# Nanobody variants against a Nocardiopsis immunity protein

The target is a contact-dependent growth inhibition system immunity protein from Nocardiopsis.

Target sequence: MSNIEEKYPTIKKLFITYLHQDWTIDGENLPDLFENLKALQGMSADLIQEINSLLSENYSNEDLDYIFFNRWLAGYEPDEDEGETWHDVLRQIRSISESYSQK

Starting nanobody, numbered sequentially along the chain: QVQLVESGGGSVQPGESLRLSCQASGRDSNLRVMAWYRQAPGKQRELVARIRRDGSTLYGDSAWGRFTISRDNTRNTVYLQMTSLNVEDTAVYYCNGRQKDPDRPHVAIFYWGRGTQVTVSS

Predicted starting complex, target first:
């Protein structure tokens, strides 16, 4: 928890700048946001690298929830009713980012 | 759609205690997560504590061992029991709530109270 912000500045920028509490002004979902926002497409290579590193650590879902919601005030959340975790959200972001970094 | 109203703030001397309350009202006011944040002058707002509907808690660094969050789901009220207060605890304390948007997946809705002042001075 204590140094995730220093290790993952691009993930931090994603959540603070784009996945904020009013994120739906820019799209209906994550793929739509990346399609609509060139800045997110431009972050794709860095996002892939940082997500791979973060997922190799031992963060729990609760650790990530604390960081993303309570520290960074994200407006985007996992669909807990469907069993989705923050790790699942990060994997989706990585998958979307891969489609833009190869283009 | 949900209103959060804080109470219980005030001025106290170091070493004393205060109990903050926050009542949620309105439609769908049984919030998934309720929390206390604080903001001291010149500082960024920080989490003090949060509590989920099932009673599980998480405490920020500033609350370590001195503060207790609790929740009464039947009254839609969250409490912060603060003990052993010191001058560095002086801040505006904000109630916060998190709810799921019923119509849009992955959309978190946040509610903020107006804040209640806590002042600790010798």
């Amino acid at each position: 928890m204590s140094n995730i912000e220093e290790k993952y500045p691009t993930i931090k920028k994603l959540f603070i700048t784009y996945l904020h509490q009013d994120w739906t002004i820019d799209g209906e979902n994550l793929p739509d946001l990346f399609e609509n926002l060139k800045a997110l497409q431009g972050m794709s290579a860095d996002l892939i690298q940082e997500i791979n590193s973060l997922l190799s650590e031992n963060y729990s879902n609760e650790d990530l929830d604390y960081i993303f919601f309570n520290r960074w005030l994200a407006g985007y959340e996992p669909d807990e009713d469907e069993g989705e975790t923050w790790h699942d959200v990060l994997r989706q972001i990585r998958s979307i980012s891969e489609s833009y970094s190869q283009k | 759609q949900v209103q959060l109203v804080e109470s219980g703030g005030g001025s106290v001397q170091p070493g004393e205690s205060l109990r903050l309350s926050c009542q949620a009202s309105g439609r769908d006011s049984n919030l998934r997560v309720m929390a206390w944040y604080r903001q001291a002058p010149g500082k960024q707002r920080e989490l003090v504590a949060r509590i989920r509907r099932d009673g599980s808690t998480l405490y920020g660094d500033s609350a370590w061992g001195r503060f207790t969050i609790s929740r009464d789901n039947t009254r839609n009220t969250v409490y912060l029991q603060m003990t052993s207060l010191n001058v560095e605890d002086t801040a505006v304390y904000y109630c916060n709530g998190r709810q799921k948007d019923p119509d849009r997946p992955h959309v978190a809705i946040f509610y903020w109270g107006r804040g209640t002042q806590v002042t600790v001075s010798s």

All structures and outcomes described here are computed rather than measured, and real binding may differ.

## CDR3 and the edge of CDR2

The first variant combines A108S and F110L in CDR3. A108 pairs its backbone with target G75 and lies against target E77, while F110 contacts target Q21, F69 and A74. Introduced into this binder, the pair is a predicted improvement for binding and becomes the running best. S108 keeps the backbone pairing and adds a hydrogen bond to E77, and L110 rests on target Q21 and L73. A small hydroxyl plausibly suits the neighboring carboxylate, although neither change is tested alone.

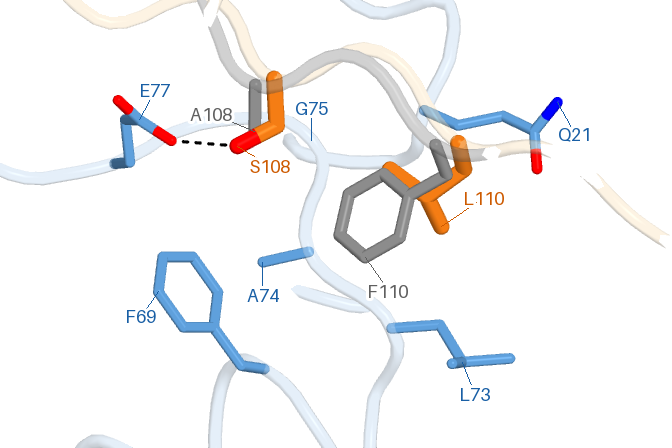
A108S and F110L near target Q21, F69, G75 and E77, with old side chains gray, new ones orange and target residues blue. Each close-up shows one of several predicted models, with close polar atoms joined by dashes; the text follows the consensus of the predictions, so the two can differ.

L58G removes a CDR2 side chain that rests on target Y66, and R104D reverses a CDR3 charge that only grazes target T24. Should both be adopted, the target is expected to be held more weakly. G58 scarcely reaches Y66, and D104 brushes target E28. Lost nonpolar contact or an added acid near an acidic surface could be responsible.

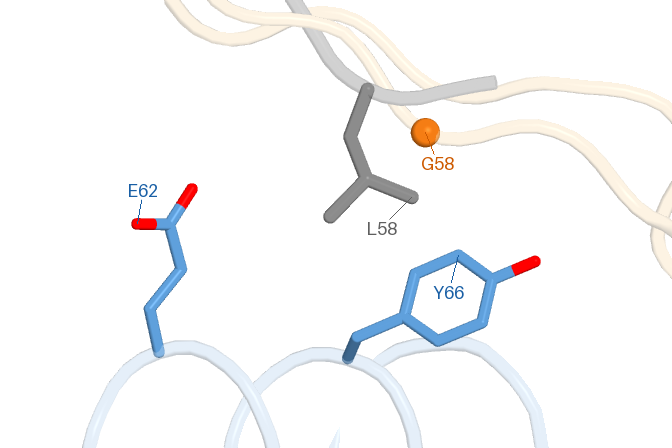
L58G beside target E62 and Y66.

## CDR3 around target F69 and E77

R98V and K100L replace two basic CDR3 residues. R98 lies against target F69 and hydrogen-bonds to the backbone of target F69 and A74, whereas K100 only skims target E77 and D81. The predicted effect on affinity is strongly detrimental. The model cannot place this binder with confidence, perhaps because valine cannot make the arginine's hydrogen bonds and both changes remove charge complementary to the target.

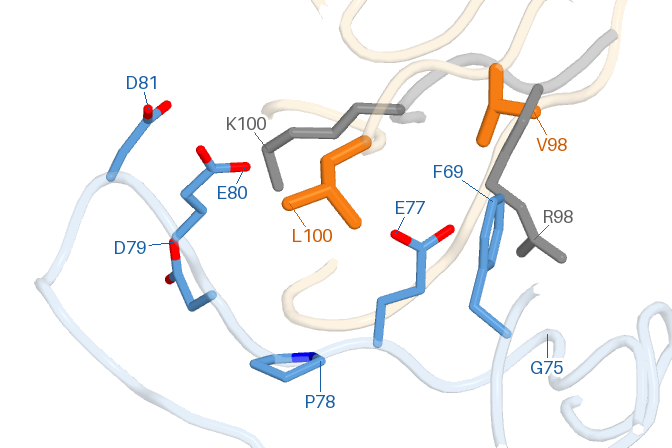
R98V and K100L near target F69, E77 and D81.

R98F puts an aromatic ring in place of the same arginine. It comes with H106R, at a histidine that lies along target Y76 to D79, pairs its backbone with target E77 and hydrogen-bonds to target E84. Once these are introduced, the nanobody is predicted to become a much weaker binder. No reliable binding geometry emerges. Net charge is about unchanged, suggesting that positive charge alone does not replace specific contacts.

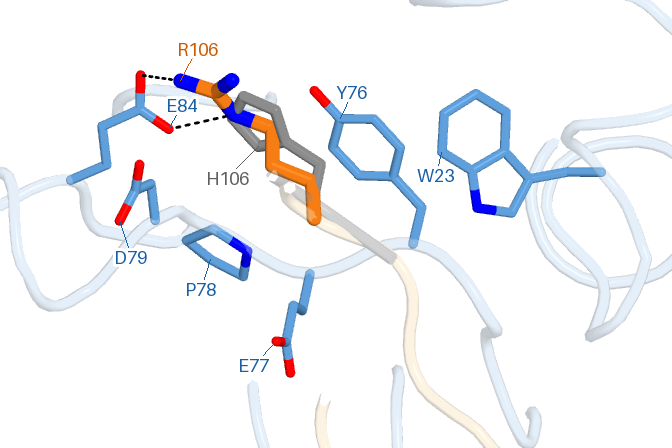
H106R beside target Y76, E77, P78, D79 and E84.

V107I enlarges the residue touching target W23, and S108H enlarges the serine bonded to target G75 and E77. Together they are a predicted setback for binding. I107 still meets W23. H108 hydrogen-bonds to E77 and reaches target F69, but the backbone pairing with G75 disappears, as does the bond from binder R98 to the F69 backbone. The extra bulk may push CDR3 away from the target loop.

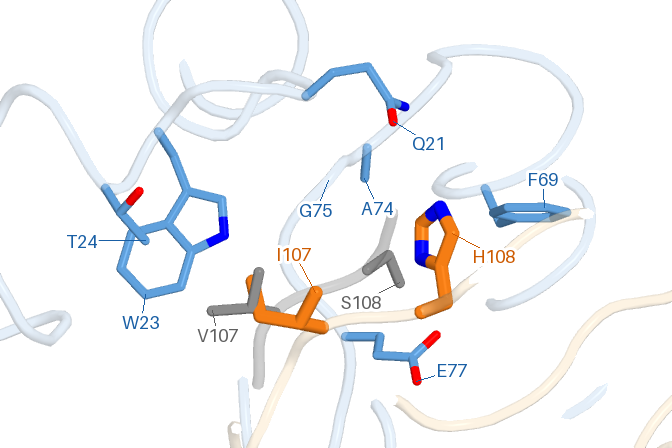
S108H and V107I near target W23, F69, G75 and E77.

## CDR1, CDR2 and the base of CDR3

R32Y replaces a CDR1 arginine that forms a salt bridge with target E77, and L58V shortens the leucine on target Y66. Should these be adopted, the model expects the target to be held about equally tightly, so the running best stands. Y32 hydrogen-bonds to E77 and V58 still contacts Y66. Each appears to cover its predecessor's role, though opposing effects could also cancel.

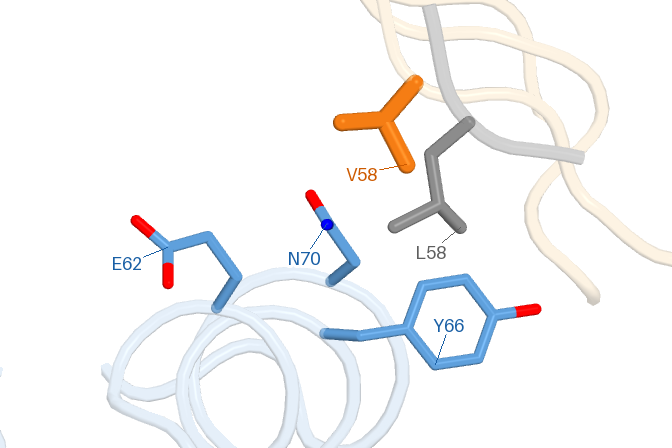
L58V beside target E62, Y66 and N70.

R32K keeps the positive charge facing target E77, while R98M puts a long, neutral side chain where arginine bonds to the target backbone. The computed effect on affinity is severely detrimental, and the binder's placement becomes uncertain. Methionine retains much of arginine's reach but none of its side-chain hydrogen-bond donors. Since position 32 appears to tolerate tyrosine, R98M is the likelier cause.

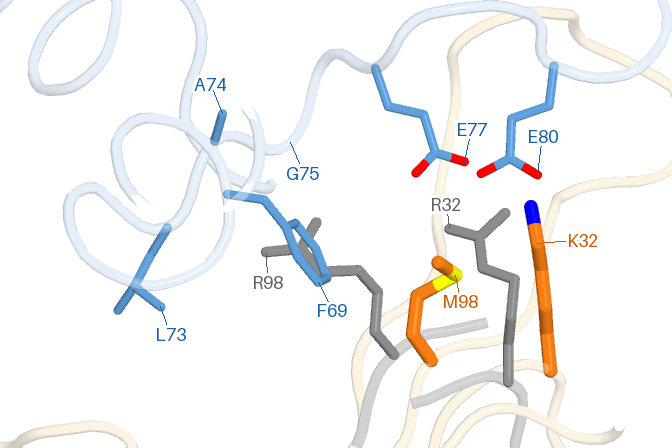
R98M and R32K near target F69, A74, E77 and E80.

L58A trims the side chain on target Y66 to a methyl group, and Q99N shortens a CDR3 residue with no persistent target contact. With both introduced, the nanobody becomes a tighter binder in the prediction, and both are carried forward. A58 still touches Y66, the backbone of binder Y59 gains a hydrogen bond to Y66, and binder R50 regains one to target N70. Alanine may let CDR2 settle closer while keeping contact that glycine largely loses, but an indirect contribution from N99 remains possible.

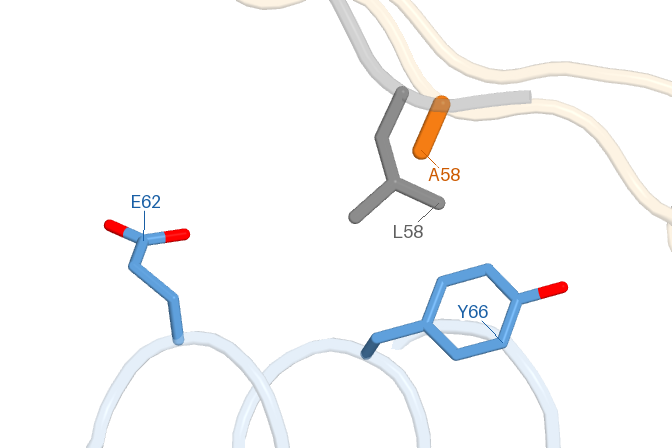
L58A beside target E62 and Y66.

## The CDR3 strand and the CDR2 salt bridges

R98H shortens the residue bonded to the backbone of target F69 and A74, and S108A removes the hydroxyl bonded to target E77. This combination is a large predicted setback for binding. H98 still contacts F69 but hydrogen-bonds to E77 instead of the target backbone, while A108 keeps its pairing with target G75. Alanine is also present in the starting design, so the lost arginine probably accounts for much of the decline.

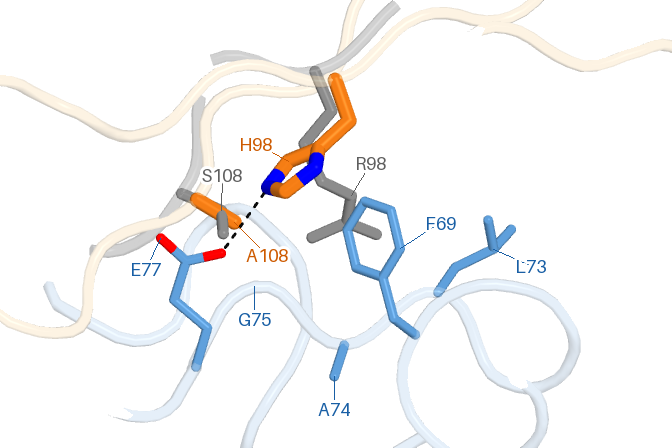
S108A and R98H near target F69, A74, G75 and E77.

H106N removes the ring lying along target Y76, P78 and D79, and L110H makes the residue on target Q21 polar. Should both be adopted, the target is predicted to be held far more weakly. N106 preserves hydrogen bonds to target E77 and E84 but loses contact with P78 and D79. H110 bonds to the backbone of target A74, while binder R98 loses its own bond there. The H106 ring may matter for its shape, and H110 may compete with R98.

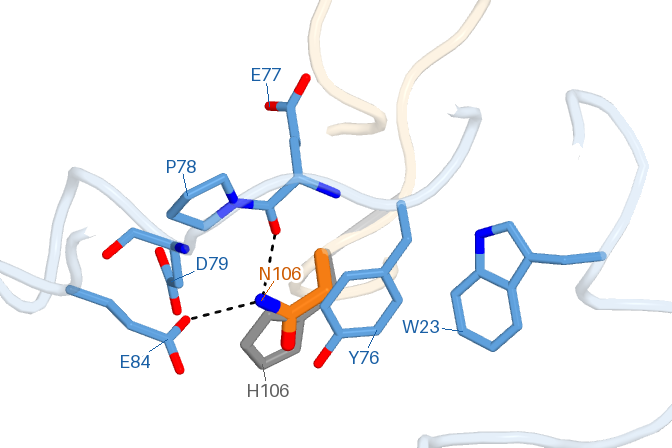
H106N beside target Y76, E77, P78, D79 and E84.

R52N replaces a CDR2 arginine that forms salt bridges with target E62 and D65, and S108Q lengthens the serine beside target G75 and E77. The expected effect on affinity is strongly detrimental. N52 makes no lasting target contact, whereas Q108 keeps the serine's hydrogen bonds and also touches target F69. Loss of charge pairing with the acidic helix is the more visible explanation, although glutamine's size may contribute.

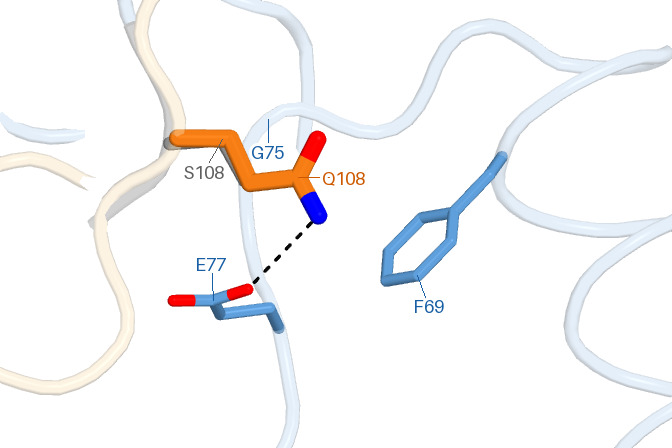
S108Q beside target F69, G75 and E77.

R98W and S108H place rings at two positions that hydrogen-bond to the target backbone around F69, A74 and G75. Once they are introduced, the nanobody becomes a much weaker binder in the model. It shifts on the target, leaving W98 against target Q21 and H108 only grazing target G75 and E77. Framework Y37 also loses its contacts with target N70 and L73. The rings are probably too bulky for the original arrangement.

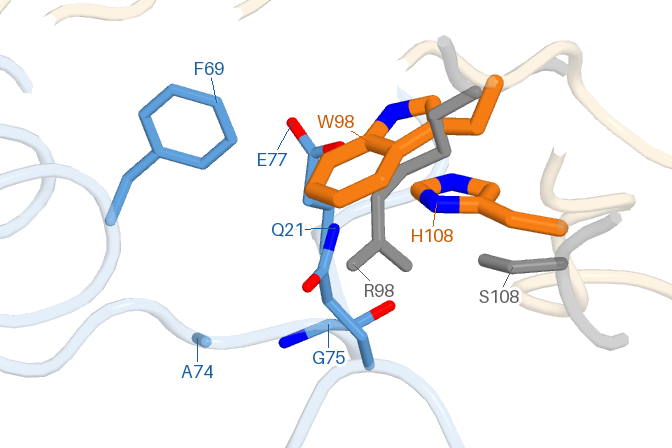
R98W and S108H near target Q21, F69, G75 and E77, with the old binder laid onto the new pose.

## The CDR3 tip and neighboring contacts

R104F replaces the arginine that skims target T24, and S108L replaces the serine bonded to target G75 and E77. Introduced together, they are a major predicted setback for binding. F104 finds no stable partner. L108 keeps the G75 pairing and touches target F69, but cannot hydrogen-bond to E77. Binder R98 trades its bonds to the target backbone for salt bridges with target D65 and E77, suggesting that leucine displaces it and that the new bridges do not compensate.

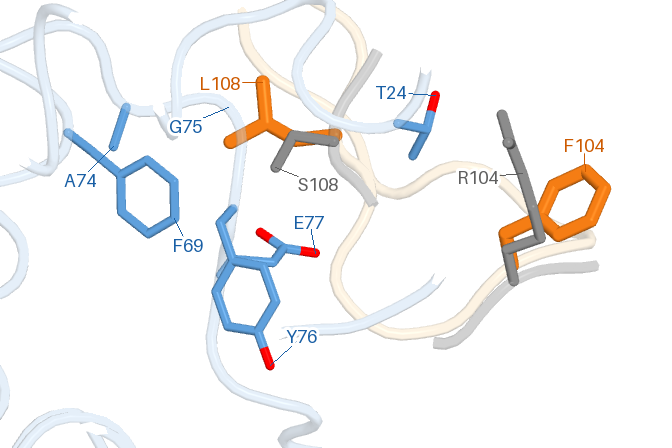
S108L and R104F near target T24, F69, G75 and E77.

D103R reverses the charge of a residue with no regular target contact, and V107I extends the valine on target W23. Should the pair be adopted, the target is expected to be held more weakly. R103 remains unengaged, while I107 touches both W23 and target T24. These contacts do not explain the decline, though both variants containing I107 fare worse.

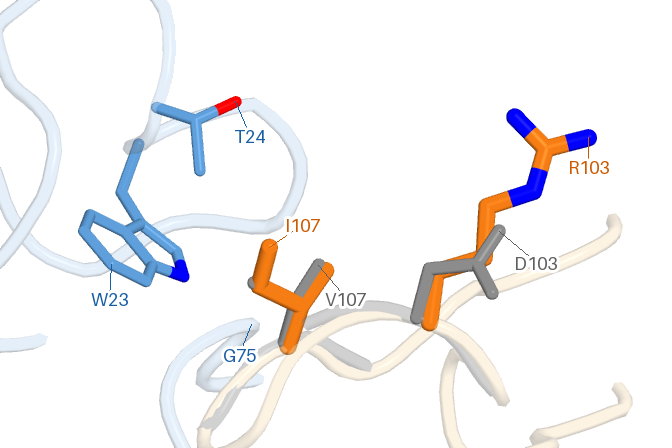
V107I and D103R near target W23 and T24.

R52P removes the arginine paired with target E62 and D65, and P105G replaces a proline that lightly touches target D79. The modelled effect on affinity is sharply detrimental. P52 only brushes target N70, and G105 stays marginal at D79. As with R52N, the lost salt bridges are a likely cause, and proline may also distort CDR2.

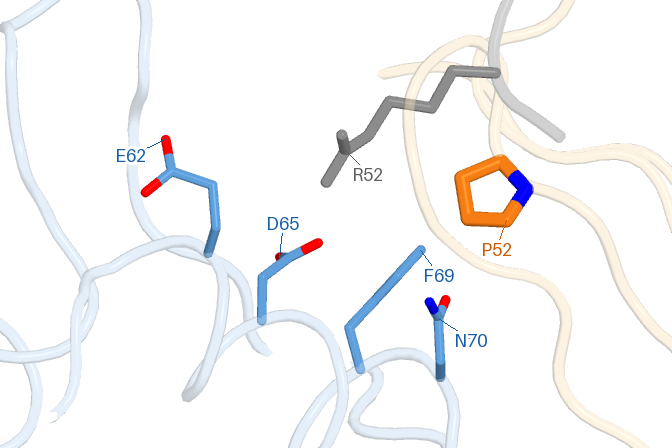
R52P beside target E62, D65, F69 and N70.

P105G, at the proline skimming target D79, is next combined with L110F, which restores the starting residue in place of the leucine on target Q21. Once these are introduced, the nanobody is predicted to bind more tightly, and it becomes the running best. F110 spreads across target Q21, L73, A74 and G75, while G105 grazes target E77 to D79. The broader ring and a more flexible loop may both help. The result also points to R52P as the liability in the preceding variant, and to A108S as the useful change in the first.

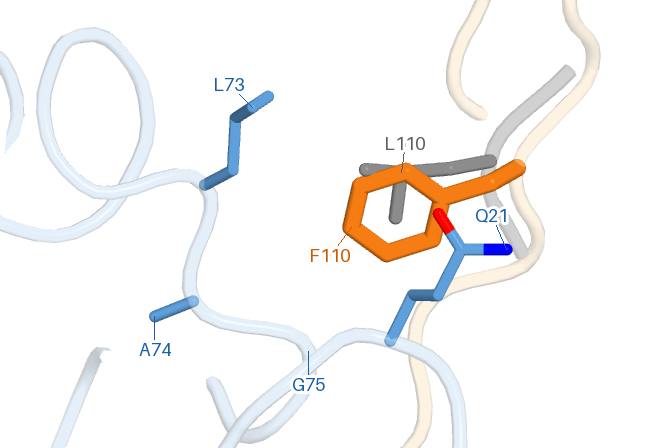
L110F beside target Q21, L73, A74 and G75.

Y59N alters the CDR2 residue whose backbone bonds to target Y66, and S108P alters the one whose backbone pairs with target G75. In this binder they are a large predicted setback. The binder shifts, N59 loses steady contact, and P108 touches target F69, G75 and E77 without hydrogen-bonding. Proline has neither a backbone NH nor a hydroxyl, which probably disrupts the pairing with the target loop.

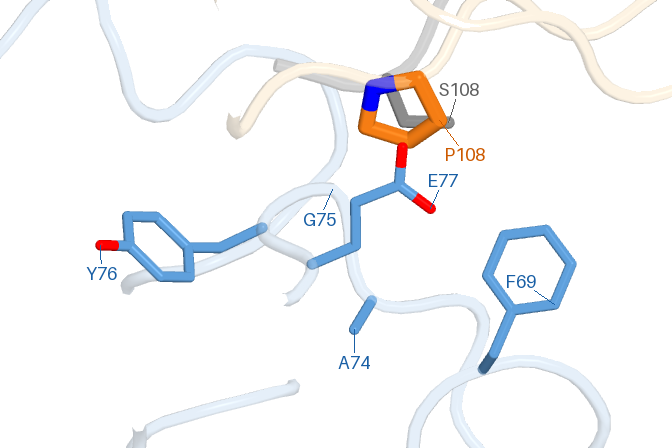
S108P beside target F69, G75 and E77.

G105A adds a methyl group where glycine skims target E77 to D79, and S108D puts an acid in place of the serine bonded to E77. Should both be adopted, the target is predicted to be held far more weakly. No dependable model of the complex results. Repulsion between binder D108 and target E77 is a plausible cause, though the effect of A105 cannot be separated.

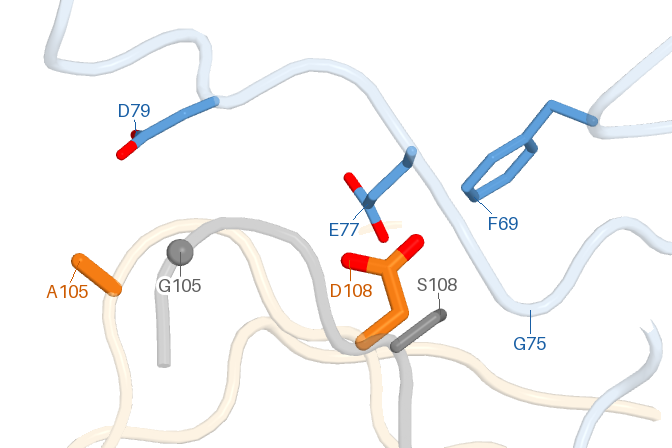
S108D and G105A near target F69, G75, E77 and D79, with the variant laid onto the earlier design's pose.

## What the target wants from a binder

The best design carries L58A, Q99N, P105G and A108S, with F110 restored. Its interface is modelled with confidence, and it is predicted to bind far better than the starting nanobody.

Final sequence: QVQLVESGGGSVQPGESLRLSCQASGRDSNLRVMAWYRQAPGKQRELVARIRRDGSTAYGDSAWGRFTISRDNTRNTVYLQMTSLNVEDTAVYYCNGRNKDPDRGHVSIFYWGRGTQVTVSS

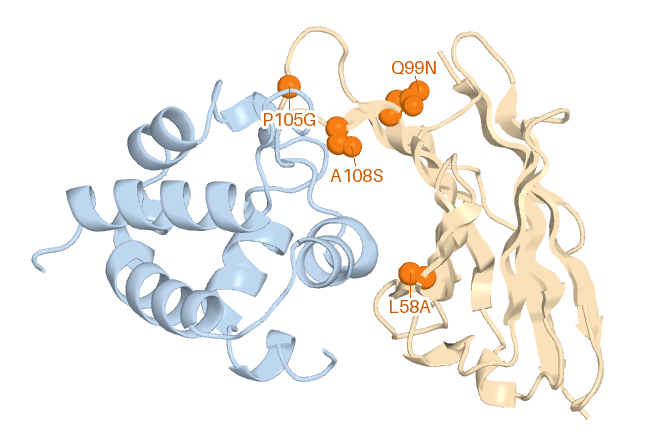
The whole final complex, with the target pale blue, the binder pale orange and side chains that differ from the start as orange spheres.

Although every variant changes two positions at once, the predictions consistently favor a CDR3 that follows the backbone of the target loop from A74 to E77. Binder R98 supplies hydrogen bonds to the backbone of target F69 and A74. Position 108 is best served by serine, which is small, pairs with target G75 and offers a hydroxyl to target E77. Around these, the favored binder residues are H106 against target Y76 to D79 and E84, V107 on target W23, F110 across target Q21 and L73 to G75, and glycine at 105.

On the helical side, the predictions favor binder R52 facing target E62 and D65, and a small nonpolar residue at 58 against target Y66. Binder R50, Y37, L47 and W112 complete the interface around target E62, Y66, N70 and L73, but are never varied. Position 32 appears to accept either arginine or tyrosine opposite target E77.

The predictions argue against replacing binder R52, R98 or H106, enlarging V107, or putting a bulky residue, proline or an acid at 108. Despite the target's acidity, they favor basic residues with specific partners over positive charge added elsewhere.